# Designing an antibody against a RelE/StbE family toxin

The target is an addiction module toxin of the RelE/StbE family, from the unclassified Parcubacteria group.

Target sequence: MASVKWSEDALKDLGRIDFVIAERIAAKVTWLEENFADIVPEKLHRDLSGLYKLRVGDYRVEYSVRGDFIIIEAVGHRRDIYRS

Starting antibody Fv, numbered sequentially along each chain: VH: DVQLQESGPSLVKPSQTLSLTCSVTGDSIRSYSWSWIRKFPGNRLEYMGYVLDSGPEGYNPSLKSRISITRDTSKNQYYLDLNSVTTEDTATYYCANGVFDYWGQGTLVTVSA VL: DIVLTQSPATLSVTPGNSVSLSCRASQSVNSILHWYQQKSHESPRLLIKYASSLLSGIPSRFSGSGSGTDFTLSINSVETEDFGMYFCQQRYLGSMTFGGGTKLEIK

A model of the two together, with the target as the first chain:
């Protein structure tokens, strides 16, 4: 049902990450896509920004949901993700 | 400035073990995953596997029973061992860093009786 | 495994003309598709990450487009140093494969 789309900014973020680690992040994003109907998304911020987070080890994936699409907005190390 | 250089034999006999070294200068092998890739006659590329400082190695399933990738951080080197080679393992072997922007020059290994 | 099919296998072009090289995946790789150049007697050189992001130092005559299963590398006004092999590569879902390559040669 839900389909993942990677924003251009998120793909640039992946480009700065070691390919082995980026593979692990992408696999978890696919897990999110496959299981989205059965999870409660974790909000990134308490306000109603519409942004959610997915944790992958020391990395964080920030995403939004628009209709049937999961939009990957940013990827980064937990300490550095707010730079872009 | 990061540089990678492959070294090892250029000729290996069938059934032997192919052993190659990648020497890295200008960065620590702790900085990335470190990979081996090979190019067959006819220009087909195959990803062989990687070693990662903080995690387990990963290998192409087609090679899993024959391949070992190891490292020596004190020498800033990592290694490929490919067991039980056949003439089908004749290829140019490359080492590369984990974002694939630095590659070695490649070393041709011929497997021939 | 995800199979990447590159076409054409060989592309003959007169310098100054523009070309497009195709890479088609057997299943969606989203945009996790990379392009490499390899000239004779050289190592592969990464040109484009994630379908369309040109690496620093790569001439702007190179561009990439596509998503899902269909990807294109375009070279506007081919120069003599551009001749060689071009490979696409995917790294989606723990899989990593290369396409069979397109040879770009002088007409």
């Amino acid at each position: 049902m839900a389909s993942v789309k990677w924003s251009e900014d998120a793909l640039k973020d992946l480009g700065r990450i070691d390919f082995v680690i980026a593979e692990r992040i992408a696999a978890k994003v696919t897990w999110l896509e496959e299981n989205f109907a059965d999870i409660v998304p974790e909000k990134l911020h308490r306000d109603l920004s519409g942004l959610y987070k997915l944790r992958v080890g020391d990395y964080r994936v920030e995403y939004s949901v628009r209709g049937d699409f999961i939009i990957i907005e940013a990827v980064g190390h937990r300490r550095d993700i707010y730079r872009s | 400035d990061v540089q990678l250089q492959e070294s090892g034999p250029s000729l290996v006999k069938p059934s032997q073990t192919l052993s190659l070294t990648c020497s890295v200068t200008g960065d620590s092998i702790r900085s990335y995953s470190w990979s081996w890739i090979r190019k067959f006659p006819g220009n087909r590329l195959e990803y062989m596997g990687y070693v990662l400082d903080s995690g387990p190695e990963g290998y192409n399933p087609s090679l899993k029973s024959r391949i070992s990738i190891t490292r020596d951080t004190s020498k800033n080197q990592y290694y490929l061992d490919l067991n039980s080679v056949t003439t089908e393992d004749t290829a140019t072997y490359y080492c590369a860093n984990g974002v694939f922007d630095y590659w070695g020059q490649g070393t041709l290994v011929t497997v021939s009786a | 495994d995800i199979v990447l099919t590159q076409s054409p296998a060989t592309l003959s072009v007169t310098p100054g003309n523009s070309v497009s090289l195709s890479c088609r995946a057997s299943q969606s790789v989203n945009s996790i598709l990379h392009w490499y150049q390899q000239k004779s007697h050289e190592s592969p050189r990464l040109l484009i990450k994630y379908a369309s992001s040109l690496l620093s130092g790569i001439p702007s005559r190179f561009s990439g487009s596509g998503s899902g299963t269909d990807f294109t590398l375009s070279i506007n006004s081919v120069e003599t140093e551009d001749f060689g092999m071009y490979f696409c590569q995917q790294r989606y879902l723990g899989s990593m494969t290369f396409g069979g390559g397109t040879k770009l040669e002088i007409k």

Nothing here has been tested in the lab: all structures and effects on binding are model predictions.

## Contacts with the target's D18, T30 and W6

What happens when heavy-chain Y32→F and S33→T are combined with light-chain Y92→H? Y32 grazes the target's D18, S33 hydrogen-bonds to D18 through backbone and side chain while resting against V20, and Y92 hydrogen-bonds to T30.

Result: The mutant scores below the starting design and has no reliable pose. Disturbed hydrogen bonds may be responsible, but no single mutation can be blamed.

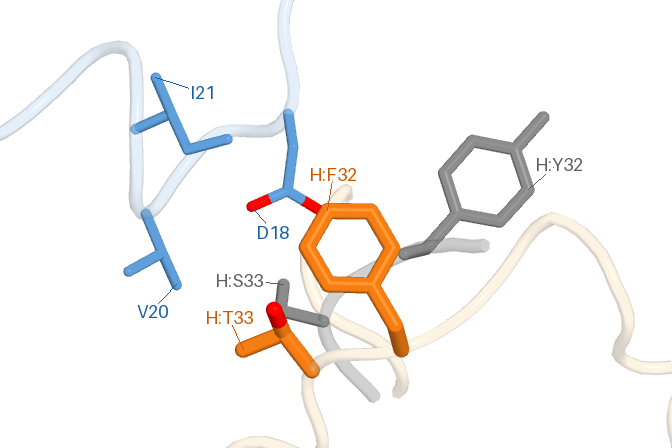
Heavy-chain S33→T and Y32→F beside the target's D18, V20 and I21, with old side chains gray, new ones orange and target residues blue. In every panel, a dashed line is a polar contact in that particular model; the discussion ignores those that don't recur across predictions.

What about light-chain N30→H? The asparagine only brushes the target's V4 and W6.

Result: This is predicted to strengthen binding, and H30 is kept. It packs against W6, probably because its flat ring offers the tryptophan more surface.

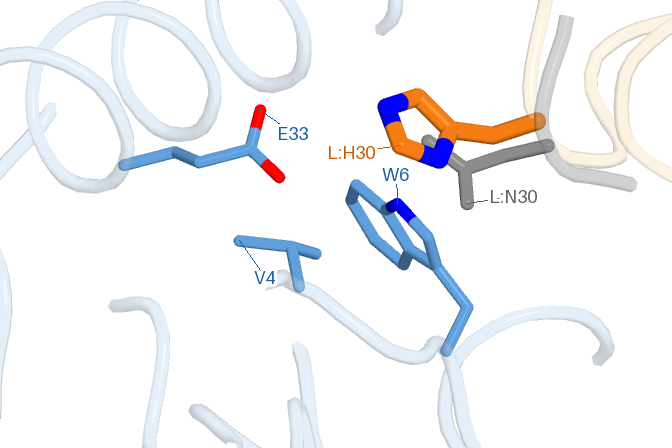
Light-chain N30→H with the target's V4, W6 and E33.

## Around the target's F19 and L11

How do heavy-chain G98→D and F100→Y fare together with light-chain G94→L? G98 makes a backbone-to-backbone hydrogen bond with the target's F19, F100 packs against F19, and G94 lightly touches E23.

Result: The mutant comes out far behind in the prediction, with no trustworthy pose. An aspartate might crowd the close backbone contact or repel the target's D18, though the three effects cannot be separated.

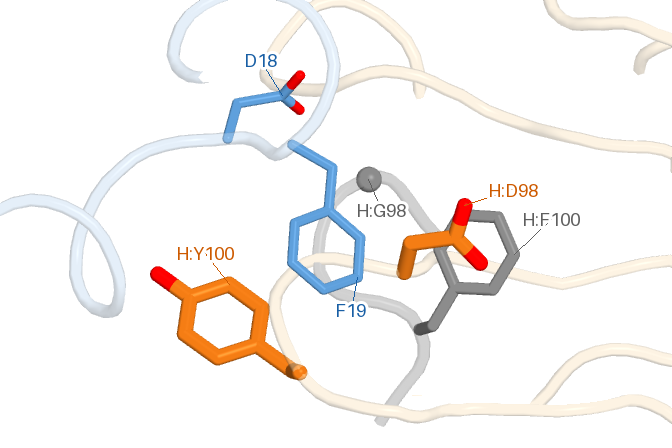
Heavy-chain G98→D and F100→Y with the target's D18 and F19.

What does light-chain S53→Q do? The serine has no consistent contact with the target.

Result: The mutation is computed to be favorable and is carried forward. Q53 hydrogen-bonds to the backbone of the target's L11, which serine is presumably too short to reach. Light-chain L46 also gains contact with F19, while light-chain Y50 loses contact with L11.

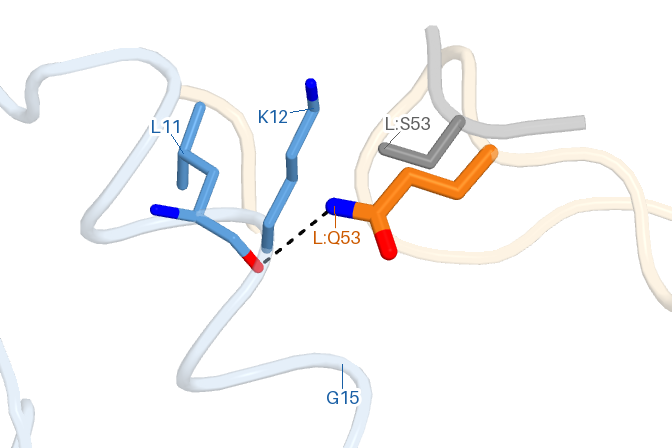
Light-chain S53→Q with the target's L11, K12 and G15.

## The target's D18 to E23 stretch

What comes of heavy-chain Y32→S and Y50→W with light-chain M96→K? In the best design so far, Y32 packs against the target's D18 and hydrogen-bonds to it through the backbone. Y50 lies against V20, and M96 skims E23.

Result: Predicted binding is about the same, and the mutations are set aside. S32 hydrogen-bonds to D18, W50 still meets V20, and K96 forms a salt bridge with E23. That gain may be offset by the lost packing on D18 or the cost of stripping water from the charges.

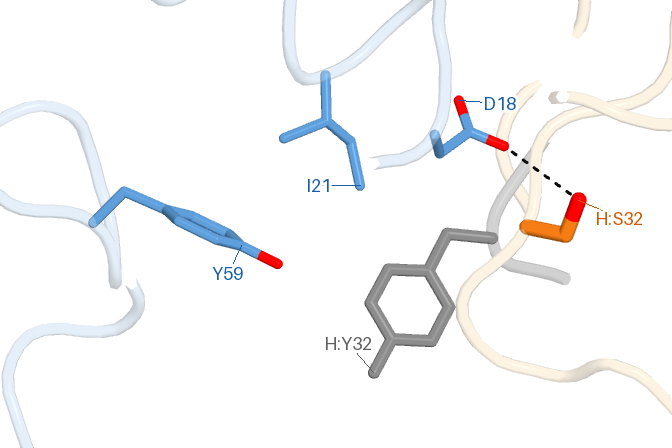
Heavy-chain Y32→S with the target's D18, I21 and Y59.

How does heavy-chain S33→K compare? The serine makes two hydrogen bonds to the target's D18 and touches V20.

Result: The mutant scores far below the best design so far, and its pose is uncertain. Lysine complements D18 in charge but is probably too long for a spot that suits a small hydroxyl.

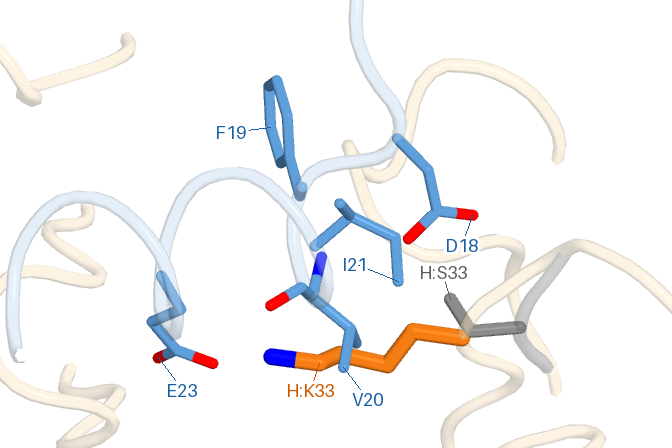
Heavy-chain S33→K, laid onto the earlier design's pose, with the target's D18, F19, V20, I21 and E23.

And light-chain H34→S? The histidine packs against the target's F19.

Result: The mutation is computed to be strongly unfavorable, and no dependable pose emerges. Serine likely leaves a gap in the pocket around the phenyl ring.

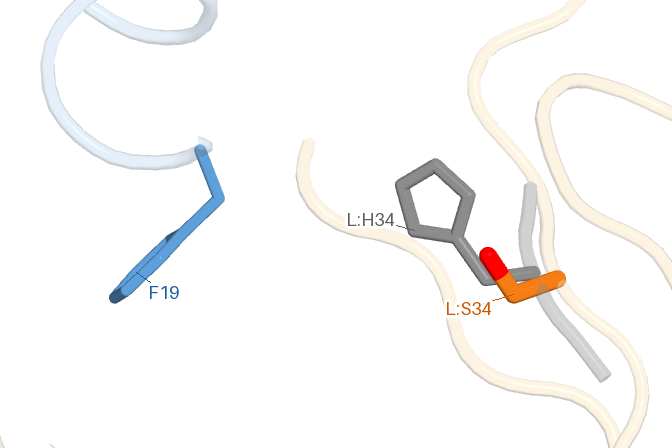
Light-chain H34→S with the target's F19.

What is the effect of light-chain G94→S? The glycine makes only glancing contact with the target's E23.

Result: The prediction is essentially unchanged, so glycine stays. The serine finds no lasting partner on the target.

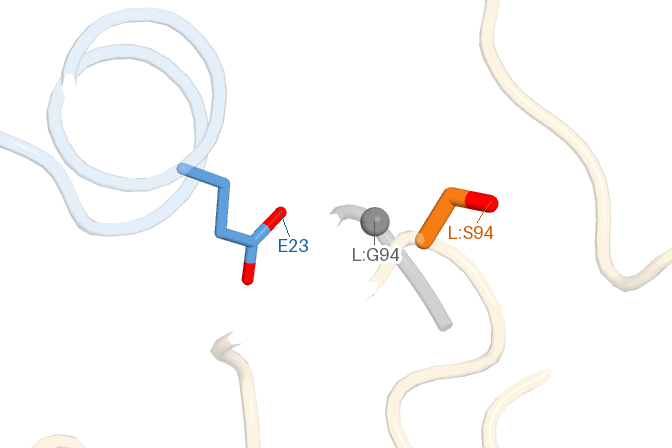
Light-chain G94→S with the target's E23.

Where does heavy-chain L52→N lead? The leucine packs against the target's V20.

Result: It is predicted to weaken binding sharply. N52 only grazes V20 and R24, suggesting that a polar amide covers valine poorly. The contacts around F19 shift too: heavy-chain Y50 gains one, while light-chain H34, L46 and K49 lose theirs.

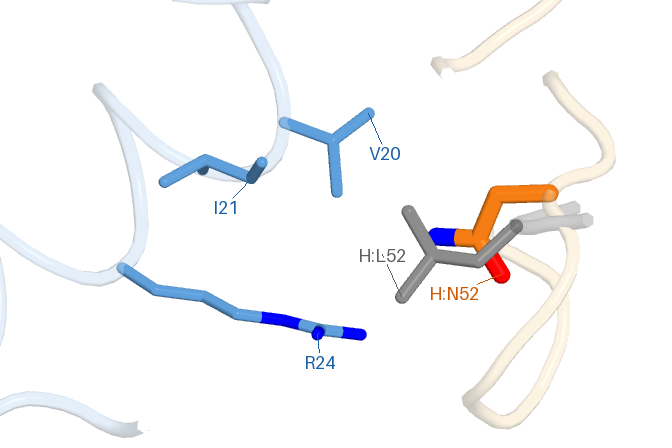
Heavy-chain L52→N with the target's V20, I21 and R24.

## The light-chain loops facing A26 and E23

What follows from light-chain I32→F? By this point the isoleucine just grazes the target's A26.

Result: The mutant comes out ahead in the prediction and becomes the best design so far. F32 packs against W6, L14 and A26, apparently filling a hydrophobic patch that isoleucine cannot span.

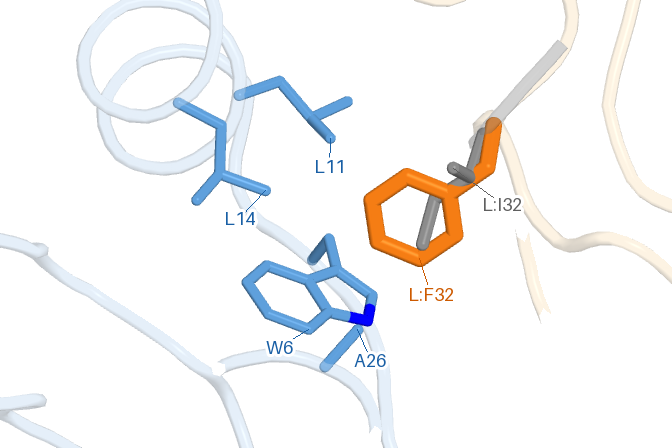
Light-chain I32→F with the target's W6, L11, L14 and A26.

How do light-chain R91→S and G94→S behave as a pair? R91 packs against the target's F19 and E23 and forms a salt bridge with E23. G94 now has no regular contact.

Result: The pair scores above the best design so far, and both are kept. S91 still touches F19, and the salt bridge gives way to a hydrogen bond from the S94 backbone to E23. Light-chain Y92 gains contact with A26 and M96 with F19, while heavy-chain Y50 hydrogen-bonds to R24.

Removing the bulky arginine may let the loop settle closer. G94→S alone made little difference earlier, which points to R91→S or the combination, but R91→S is never tried alone.

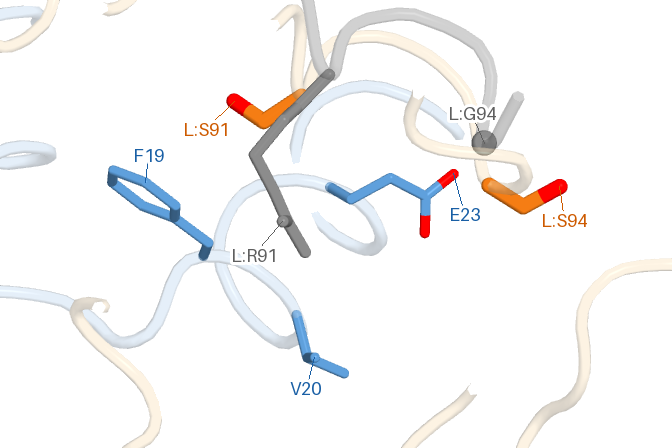
Light-chain R91→S and G94→S with the target's F19, V20 and E23.

## The heavy chain at D18 and V20

What does heavy-chain S33→R bring? The serine still holds the target's D18 by two hydrogen bonds and rests on V20.

Result: The computed effect is highly unfavorable, with no convincing pose. As with lysine, the side chain's length seems to outweigh any attraction to D18.

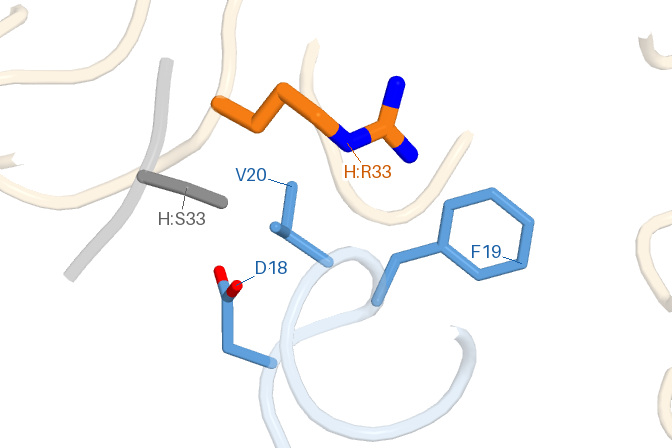
Heavy-chain S33→R with the target's D18, F19 and V20.

What about heavy-chain Y50→L? The tyrosine packs against the target's V20 and hydrogen-bonds to R24.

Result: This mutant falls far behind in the prediction. L50 still touches V20 but cannot bond to R24. Heavy-chain Y32 loses its backbone bond to D18, and both heavy-chain S33 and light-chain M96 lose V20. Tryptophan was tolerated here within a triple mutant, so a large aromatic ring may matter more than the hydroxyl.

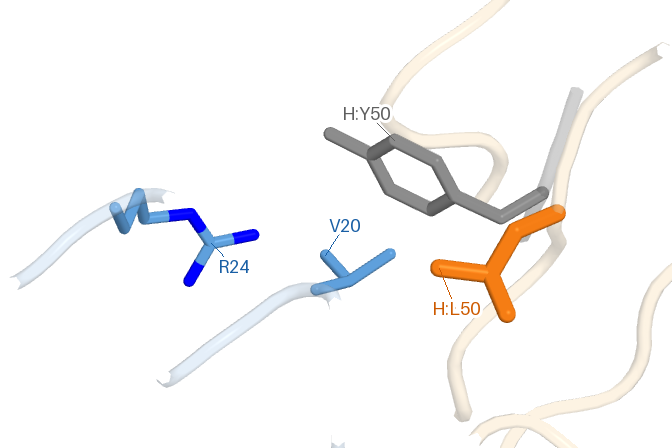
Heavy-chain Y50→L with the target's V20 and R24.

## The W6 patch and the R16 to D18 turn

How does light-chain F32→V fare? The phenylalanine lies against the target's W6, L14 and A26.

Result: Binding is predicted to weaken greatly. V32 makes no stable contact, and light-chain S91 and M96 lose F19 and V20, respectively. Together with the isoleucine comparison, this suggests that hydrophobicity is not enough without reach.

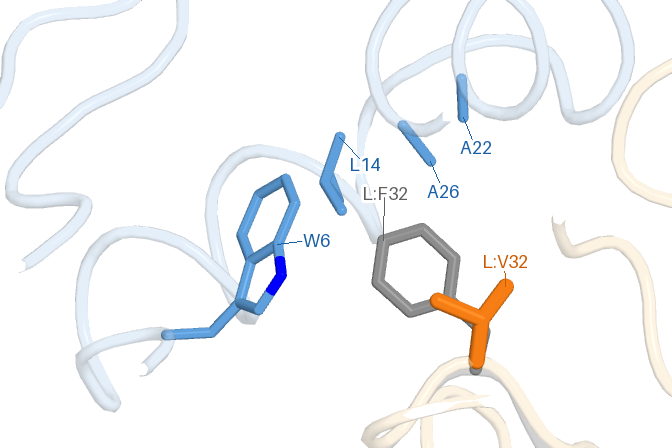
Light-chain F32→V with the target's W6, L14, A22 and A26.

What happens with heavy-chain V99→K plus light-chain L93→R and S95→P? V99 brushes the target's I17, D18 and F19, L93 skims E23, and S95 has no persistent contact.

Result: The combination is computed to be favorable, and all three are kept. K99 packs along R16 and I17 and forms a salt bridge with D18, although heavy-chain S33 loses contact with V20. R93 still only skims E23, and P95 has no steady partner. K99 is the most plausible contributor, but the mutations are not tested separately.

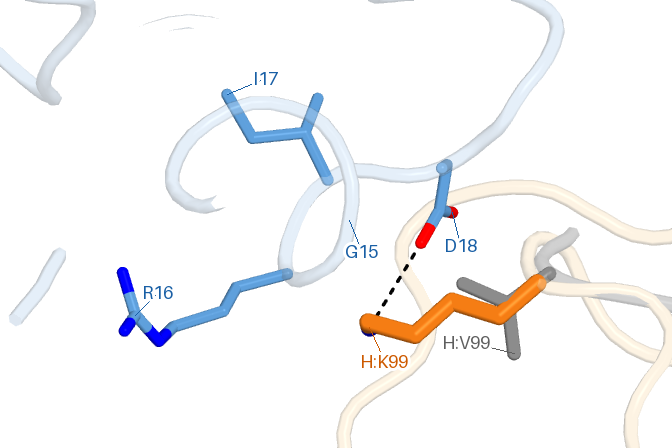
Heavy-chain V99→K with the target's G15, R16, I17 and D18.

## The whole interface

The best design overall carries heavy-chain V99→K and light-chain N30→H, I32→F, S53→Q, R91→S, L93→R, G94→S and S95→P. It scores far above the start, with a confidently predicted interface.

Final sequence: VH: DVQLQESGPSLVKPSQTLSLTCSVTGDSIRSYSWSWIRKFPGNRLEYMGYVLDSGPEGYNPSLKSRISITRDTSKNQYYLDLNSVTTEDTATYYCANGKFDYWGQGTLVTVSA VL: DIVLTQSPATLSVTPGNSVSLSCRASQSVHSFLHWYQQKSHESPRLLIKYASQLLSGIPSRFSGSGSGTDFTLSINSVETEDFGMYFCQQSYRSPMTFGGGTKLEIK

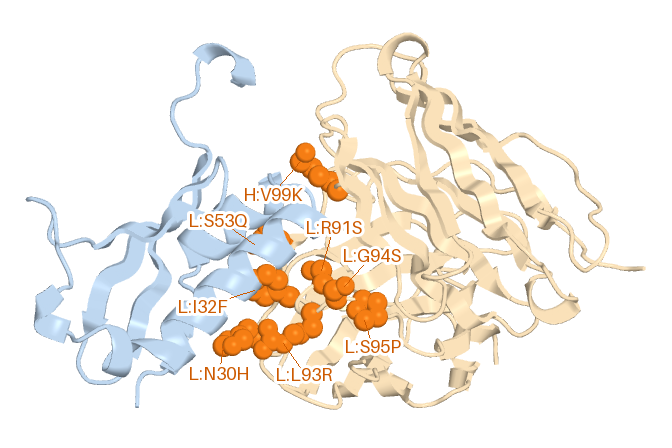
The final complex, with the target pale blue, the antibody pale orange and side chains that differ from the start as orange spheres.

## What this target wants from a binder

The predictions favor enclosing the target's F19 with heavy-chain F100 and light-chain H34, Y50, S91 and M96, while heavy-chain G98 bonds to its backbone. Next door, D18 suits a small serine at heavy-chain 33 and accepts a salt bridge from lysine at heavy-chain 99. V20 is best served by an aromatic at heavy-chain 50 and a hydrophobic residue at heavy-chain 52.

The patch around the target's W6, L14 and A26 favors rings, with histidine at light-chain 30 and phenylalanine at light-chain 32. Polar links complete the modelled interface: light-chain Q53 and K49 to the backbones of L11 and G15, Y92 to T30, and the S94 backbone to E23.

The predictions argue against long charged side chains at heavy-chain 33, a polar amide at heavy-chain 52, and shrinking the rings at heavy-chain 50 or light-chain 32 and 34. A salt bridge to E23 appears dispensable, so good fit should come before charge pairing.